The target was a putative bacterial pterin-4-alpha-carbinolamine dehydratase.

Target sequence: MELSEKKCISCEGAGSALADEEVEAMLMQIPGWEVSGIRIERTFRLSNFVEAMKLANQIAEIAEQENHHPDLHISWGKVRVELSTHSVGGLSENDFIVAAKINKIWDREEHEQAI

Starting nanobody, numbered sequentially along the chain: EVQLQESGGGLVQAGGSLRLSCAASGSDLSNDNTGWYRQAPGKQREVVAVILATGSTFYVDSVKGRFTISRDNAKNTVYLQMNSLKPEDTAVYYCNVRLGRSGGKQEWGKGTLVTVSS

Modelled complex:
């Protein structure tokens, strides 16, 4: 099952953060994301502030549906998204599930740029 | 600068085999995490197979048992052996490398077209 098709689970049930090799394998499933400390992040660039806010709102809908919320840093033409799981002090599968759903929205709007 | 060159794509009958190659310059792939991705017409790009610097491999469920990713360190090349090909495997195949494993830059190849006819 692809990450974008999964549902987030309660973080209290996770127990501990993902191991480094697990993070590496999952990171390969979400192109464009990078590890930064105990977080993963991606910066999305857009044409203006309105388009940045539109993406931010789409991300908000995903976060509410999954009950797992990123930090968003919004500026003119840019949205930086940071994900981590506080209850495990690092990364859980939930971080990668949300990241993959964000990529799916982004890729749907930009699938022509790959060609 | 890192450059990736895919090759080995083409037209093949269903049930056939192809081997894709991703040759790298400007990076030592034995230190990197490398993946094969594909994009079918009208669909989003998806991961197919991954080989980590450690040699560990991962596959999407739809290709398990049919596709094999491998790395030849002497040739600085990652391969995707595709067996028992199905029309559903028709796509442009891309390689991607994460330099220095999890924290580094990502570089994409230009892609190679695989067409599987029924």
């Amino acid at each position: 099952m692809e990450l974008s098709e999964k549902k987030c689970i309660s973080c209290e049930g996770a127990g501990s953060a993902l191991a480094d090799e697990e993070v590496e394998a999952m990171l390969m499933q979400i192109p464009g994301w990078e590890v930064s400390g105990i977080r993963i992040e991606r910066t999305f660039r857009l044409s203006n502030f309105v388009e940045a806010m539109k993406l931010a709102n789409q991300i908000a809908e995903i976060a509410e549906q999954e009950n797992h919320h990123p930090d968003l840093h919004i500026s003119w033409g840019k949205v930086r998204v940071e994900l981590s799981t506080h209850s495990v002090g690092g990364l859980s599968e939930n971080d990668f599930i949300v990241a993959a759903k964000i990529n799916k929205i982004w890729d749907r709007e930009e699938h022509e740029q790959a060609i | 600068e890192v450059q990736l060159q895919e090759s080995g794509g083409g037209l093949v009958q269903a049930g056939g085999s192809l081997r894709l190659s991703c040759a790298a310059s400007g990076s030592d792939l034995s230190n990197d995490n490398t993946g094969w991705y594909r994009q079918a017409p009208g669909k989003q790009r998806e991961v197919v197979a991954v080989i980590l610097a450690t040699g560990s491999t991962f596959y999407v469920d739809s290709v398990k048992g049919r596709f094999t990713i491998s790395r030849d360190n002497a040739k600085n090349t990652v391969y995707l052996q595709m067996n028992s090909l199905k029309p559903e495997d028709t796509a442009v195949y891309y390689c991607n490398v994460r330099l220095g494993r999890s924290g580094g830059k990502q570089e994409w190849g230009k892609g190679t077209l695989v067409t599987v006819s029924s």

All structures and binding effects were computed rather than measured.

The first trial mutated binder arginine 98 to serine and arginine 101 to tyrosine; predicted binding was greatly diminished. In CDR3, Arg98 had hydrogen-bonded to the backbone of target Leu27, Ile30 and Trp33 and rested against Leu27 and Met28, whereas the short serine only grazed Met28. Tyr101 found no stable replacement for the salt bridge to target Glu24. Either loss could have contributed, and the starting design remained the parent sequence.

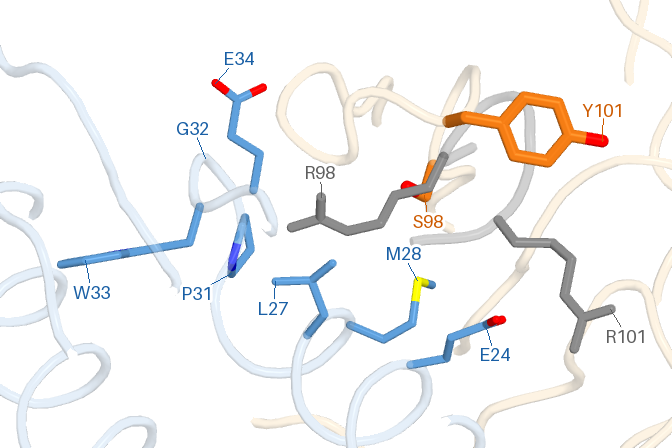
Arginine 98 to serine and arginine 101 to tyrosine near target Glu24, Leu27, Met28 and Trp33, with old side chains gray, new ones orange and target residues blue. Only one of the repeated predictions is pictured each time, with dashes for its possible hydrogen bonds; the discussion ignores those that don't recur across predictions.

The variant combining phenylalanine 58 to arginine with arginine 98 to lysine was predicted to bind far less tightly than the parent sequence. CDR2 Phe58 had lain against target Ala25, but the variant could not be placed reliably. Lysine keeps the charge of arginine without its branched array of hydrogen-bond donors, so charge alone may not have sufficed at 98, although the mutation at 58 was also suspect.

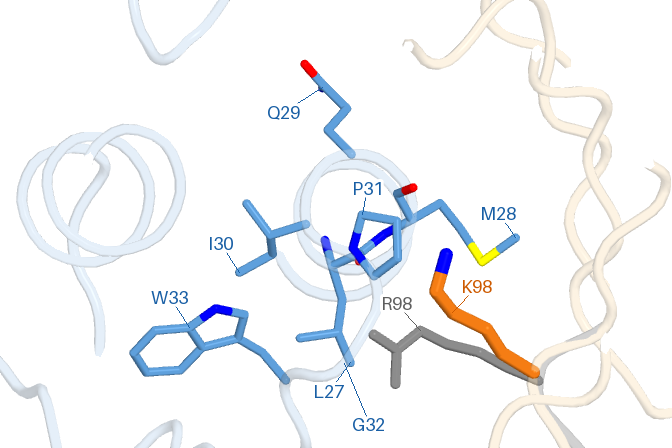
Arginine 98 to lysine, overlaid on the parent pose, near target Leu27, Ile30 and Trp33.

Following serine 102 to glutamine and glutamine 106 to phenylalanine, the target was expected to be bound about as well as by the parent sequence. Binder Gln102 settled against target Val35 with a backbone-to-backbone hydrogen bond. Phe106 kept contact with target Pro31 and added Met28, but gave up a hydrogen bond to the Gly32 backbone, while binder Arg101 lost its salt bridge. Gains and losses apparently cancelled, and neither mutation was kept.

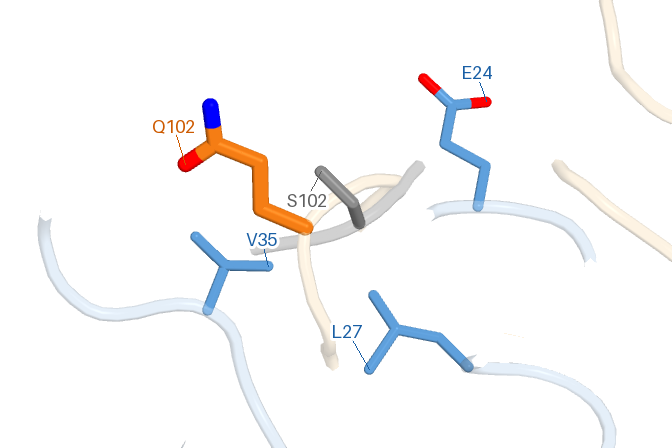
Serine 102 to glutamine beside target Glu24, Leu27 and Val35.

With the parent sequence as the baseline, asparagine 33 to lysine and phenylalanine 58 to tryptophan sharply lowered predicted affinity. CDR1 Asn33 had hydrogen-bonded to target Glu24 and touched Met28. Both replacements were larger and may have crowded the target helix, but no dependable pose emerged to show this.

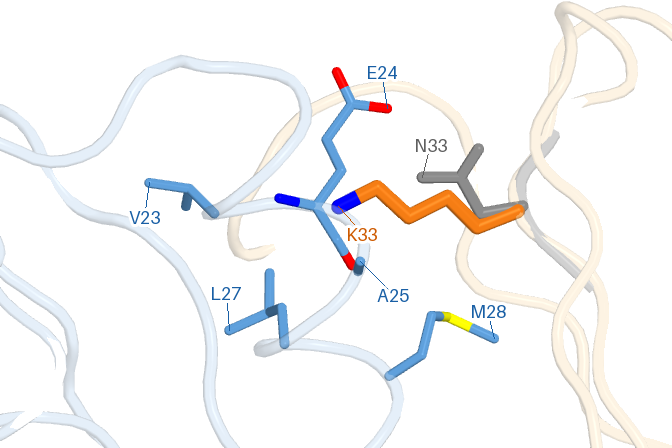
Asparagine 33 to lysine, overlaid on the parent pose, near target Glu24 and Met28.

Glycine 35 to leucine with leucine 52 to arginine appeared highly detrimental to modelled binding. CDR1 Gly35 had just brushed target Met28, and CDR2 Leu52 had lain along target Glu21 and Glu24. Despite the positive charge offered to those glutamates, the complex became uncertain, perhaps because a side chain at 35 occupied space that Met28 needed.

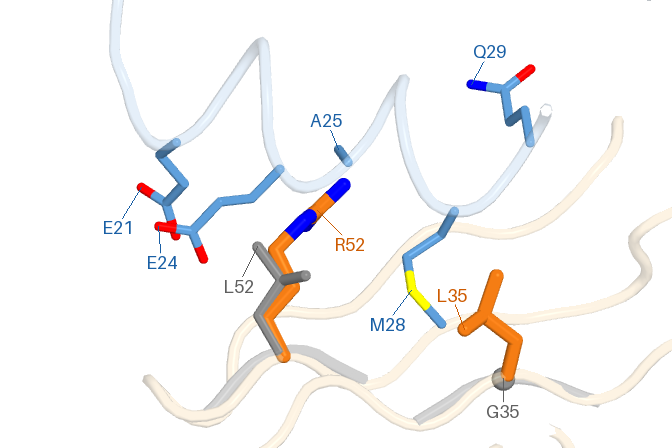
Leucine 52 to arginine and glycine 35 to leucine, overlaid on the parent pose, near target Glu21, Glu24 and Met28.

Assessed with asparagine 33 to histidine and glycine 104 to alanine, the binder underperformed the parent sequence in the prediction. His33 kept the contacts with target Glu24 and Met28, and Ala104 only skimmed target Glu34. However, binder Arg98 lost its hydrogen bonds to the target Leu27 and Ile30 backbone, suggesting an indirect cost.

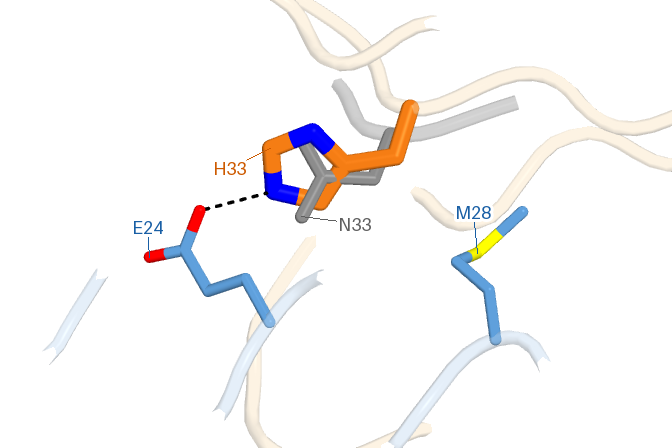
Asparagine 33 to histidine beside target Glu24 and Met28.

The next trial mutated leucine 52 to asparagine, serine 102 to phenylalanine and glutamine 106 to methionine; computed binding fell steeply. The mutations removed a hydrophobic side chain from beside target Glu21 and Glu24, added bulk near Val35 and withdrew the amide that bonded to Gly32. Without a trustworthy pose, their effects could not be separated.

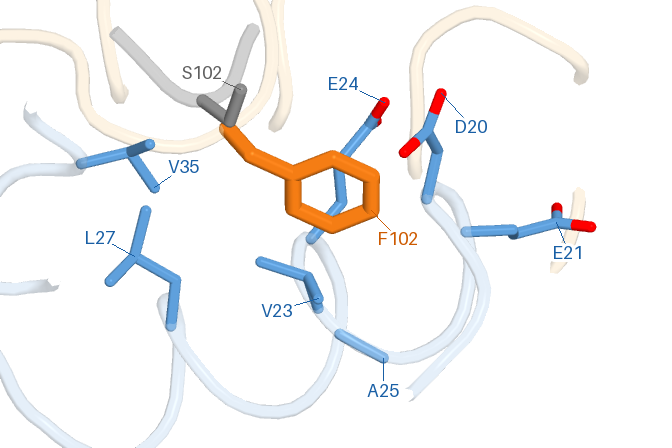
Serine 102 to phenylalanine, overlaid on the parent pose, near target Glu24, Leu27 and Val35.

The variant carrying glycine 35 to arginine and phenylalanine 58 to tyrosine was predicted to bind much less tightly than the parent sequence. Its placement was again unresolved. Tyrosine added only a hydroxyl to the ring facing target Ala25, so the likelier cause was a long, charged side chain introduced close to target Met28.

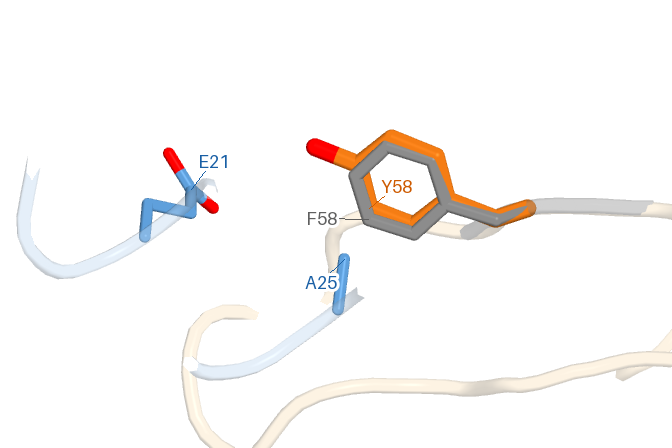
Phenylalanine 58 to tyrosine, overlaid on the parent pose, near target Glu21 and Ala25.

Following threonine 54 to serine and arginine 98 to valine, the target was expected to be bound worse than by the parent sequence. CDR2 Ser54 preserved the hydrogen bond to target Glu21. Val98 still touched target Met28 but could not donate side-chain hydrogen bonds to the target backbone, which probably outweighed a new backbone bond between binder Ser102 and target Val35. The starting design was still the parent sequence.

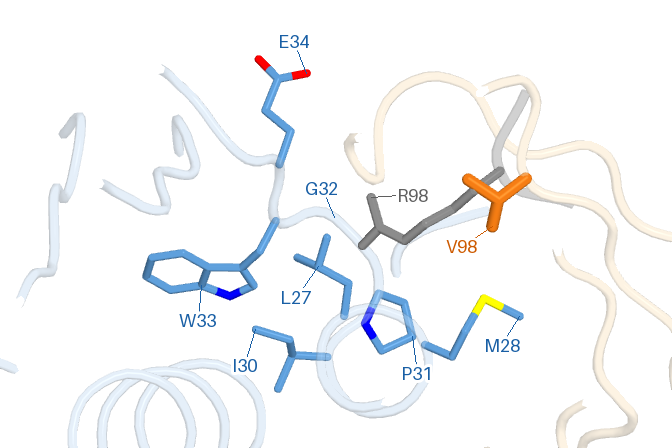
Arginine 98 to valine near target Leu27, Met28, Ile30 and Trp33.

Relative to that baseline, valine 50 to tyrosine and threonine 54 to serine raised predicted affinity. CDR2 Val50 had reached only target Met28, whereas Tyr50 spanned Met28 and Ala25 and hydrogen-bonded to the Ala25 backbone. Binder Leu52 moved from target Glu24 toward Ala25, and Val47 left target Gln29. Since Ser54 simply retained the Glu21 bond, the aromatic ring was the more probable source of the gain. Both mutations entered the parent sequence.

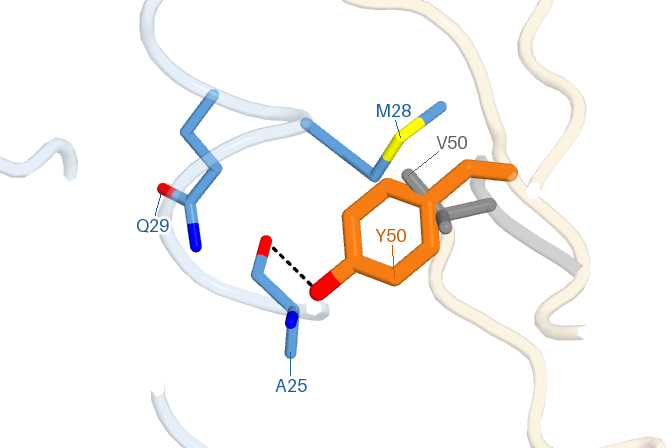
Valine 50 to tyrosine beside target Ala25, Met28 and Gln29.

Asparagine 33 to histidine, tyrosine 50 to isoleucine and serine 102 to tyrosine together appeared detrimental to computed binding. Ile50 held target Met28 but surrendered Ala25. His33 kept its Glu24 bond, though binder Arg98 again lost its bond to target Ile30. Tyr102 gained packing and a backbone bond at target Val35, apparently too little to compensate, and the variant was dropped.

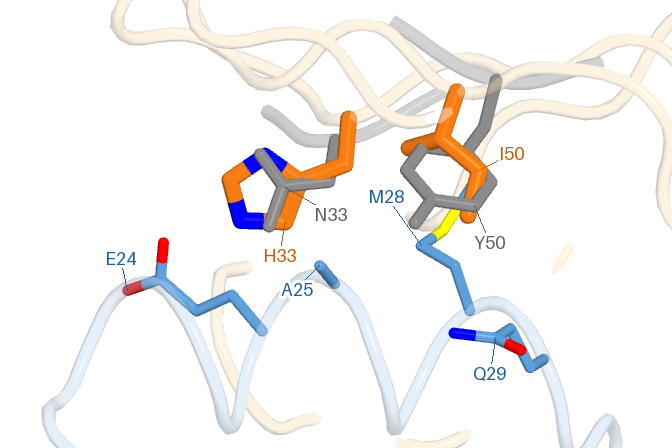
Tyrosine 50 to isoleucine and asparagine 33 to histidine near target Glu24, Ala25 and Met28.

Assessed with phenylalanine 58 to tyrosine and glycine 100 to lysine, the binder was predicted to perform like the parent sequence. Neither position had a stable target contact in that parent; now Tyr58 met target Gln29 and Lys100 formed a salt bridge with Glu24. The contacts did not explain the lack of gain, and neither mutation was retained. Tolerance of Tyr58 here did strengthen the earlier suspicion of binder Arg35.

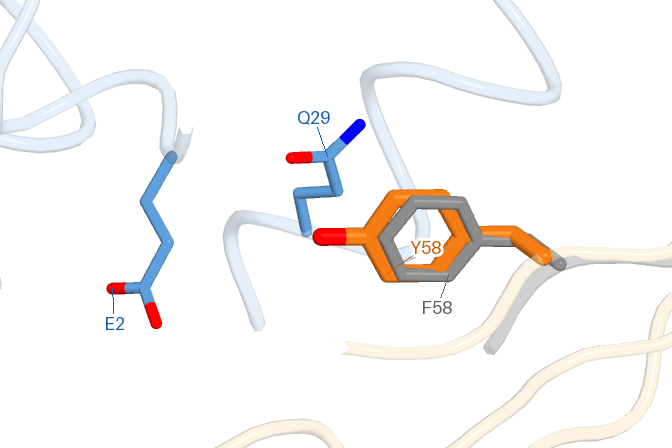
Phenylalanine 58 to tyrosine with target Glu2 and Gln29.

Another trial mutated asparagine 31 to glycine, arginine 101 to alanine and glutamine 106 to phenylalanine; predicted binding was severely diminished. Binder Asn31 had made no lasting contact, Arg101 had rested on target Glu24, and Gln106 had bonded to the target Gly32 and Trp33 backbone. No reliable complex was obtained. Because Phe106 had been tolerated earlier, the loss of Arg101 or a more flexible CDR1 seemed more plausible causes.

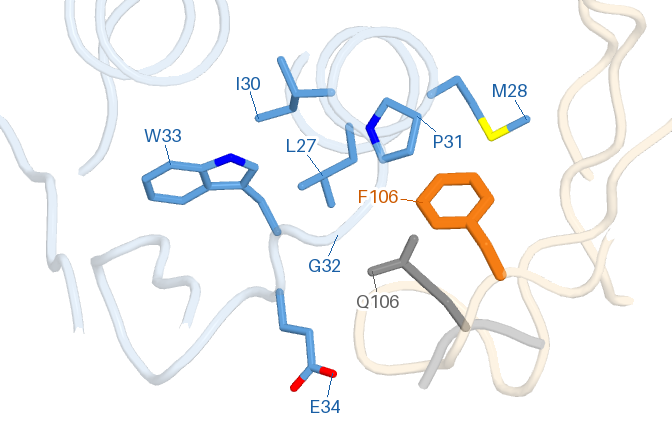
Glutamine 106 to phenylalanine, overlaid on the parent pose, near target Pro31, Gly32 and Trp33.

Taken as a whole, the variant with serine 56 to arginine, glycine 103 to arginine and glutamine 106 to phenylalanine was predicted to bind more tightly than the parent sequence. CDR2 Arg56 exchanged a hydrogen bond to target Glu21 for a salt bridge with Glu22. Phe106 traded backbone hydrogen bonds for packing against target Gly32 and Glu34, while Arg103 had no steady partner. Added positive charge may have suited this acidic surface, but no mutation was isolated. All were carried forward.

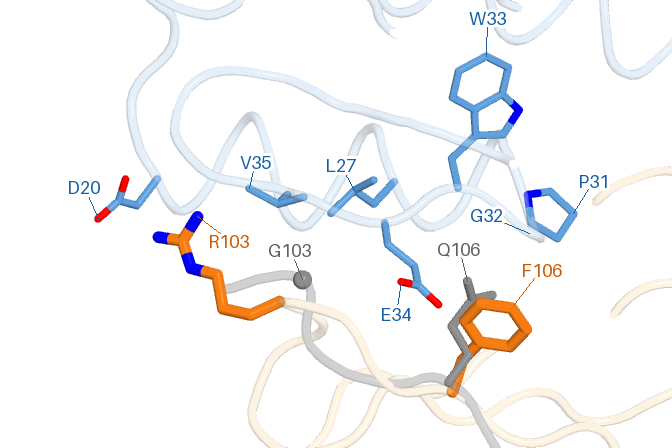
Glutamine 106 to phenylalanine and glycine 103 to arginine near target Gly32, Glu34 and Val35.

Following tyrosine 50 to tryptophan and asparagine 96 to valine, the target was expected to be bound better than by the parent sequence. Trp50 kept the hydrogen bond to the target Ala25 backbone and covered Met28 and Gln29; Val96, like the asparagine, only grazed Met28. The pose shifted: binder Arg56 switched to target Glu21, Phe58 regained Ala25 and Ser102 bonded to the Val35 backbone, although Arg98 lost its Leu27 hydrogen bond. The larger ring may have seated the helix better, but Val96 could have contributed. This became the parent sequence.

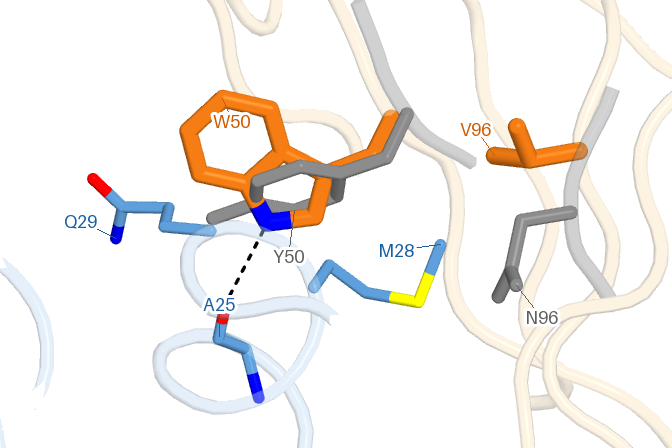
Tyrosine 50 to tryptophan and asparagine 96 to valine near target Ala25, Met28 and Gln29.

Against this baseline, tryptophan 50 to tyrosine and arginine 98 to tyrosine lowered predicted affinity. Tyr50 retained the target Ala25 bond and added one to Gln29. Tyr98 lay against target Glu24 and Leu27 but lost Met28 and the Trp33 backbone bond. Either mutation could have been costly, and both were discarded.

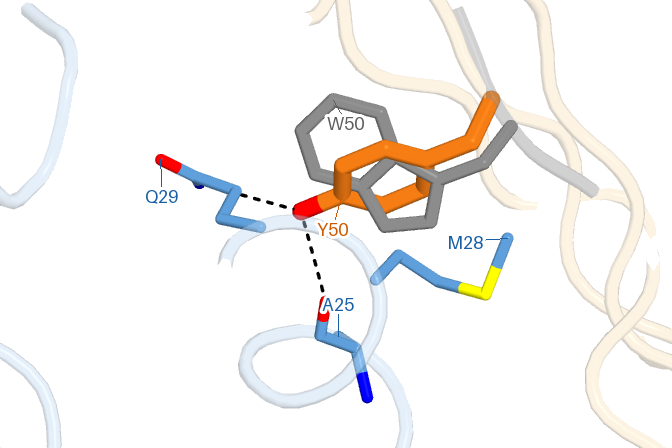
Tryptophan 50 to tyrosine beside target Ala25, Met28 and Gln29.

Serine 54 to alanine, phenylalanine 58 to lysine and arginine 98 to tyrosine appeared strongly detrimental to modelled binding. They removed the hydroxyl serving target Glu21, the ring on Ala25 and the guanidinium bonded to the Trp33 backbone. No convincing pose remained to apportion the damage.

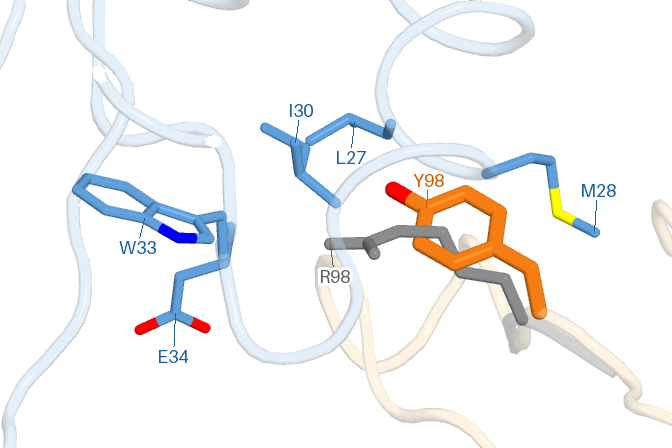
Arginine 98 to tyrosine, overlaid on the parent pose, near target Leu27, Met28 and Trp33.

The best design carried Trp50, Ser54, Arg56, Val96, Arg103 and Phe106. It had a confidently modelled interface and was predicted to bind far better than the starting nanobody.

Final sequence: EVQLQESGGGLVQAGGSLRLSCAASGSDLSNDNTGWYRQAPGKQREVVAWILASGRTFYVDSVKGRFTISRDNAKNTVYLQMNSLKPEDTAVYYCVVRLGRSRGKFEWGKGTLVTVSS

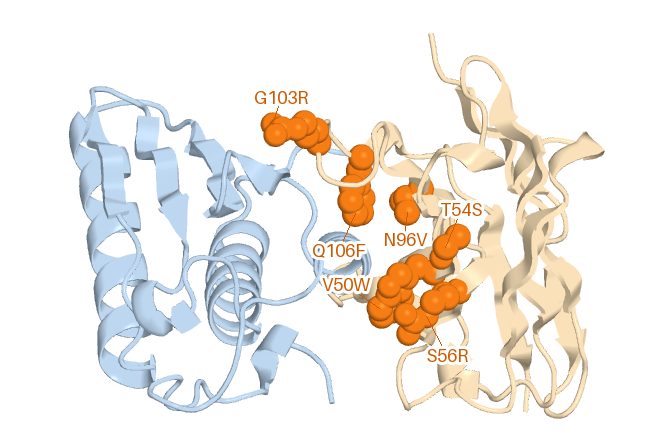
The final complex, with the target pale blue, the binder pale orange and side chains that differ from the start as orange spheres.

Overall, the predictions favored a binder that surrounded target Met28 and the loop after its helix. Binder position 50 did best with a large aromatic able to hydrogen-bond to the target Ala25 backbone, supported by Leu52 and an aromatic at 58. Arg98 seemed to anchor the loop backbone: every variant replacing it fared worse, though always alongside other mutations. Binder Tyr37, Phe106 and Trp108 covered target Pro31. The acidic side of the helix suited a hydroxyl at 54 and arginine at 56 for target Glu21, with Asn33 and Arg101 at Glu24. The predictions argued against bulky replacements for binder Gly35, larger residues at 33, polar replacements for Leu52 and positive charge at 58, although these too were tested only in combinations. Extra contacts at 100 or 102 did not reliably improve predicted binding.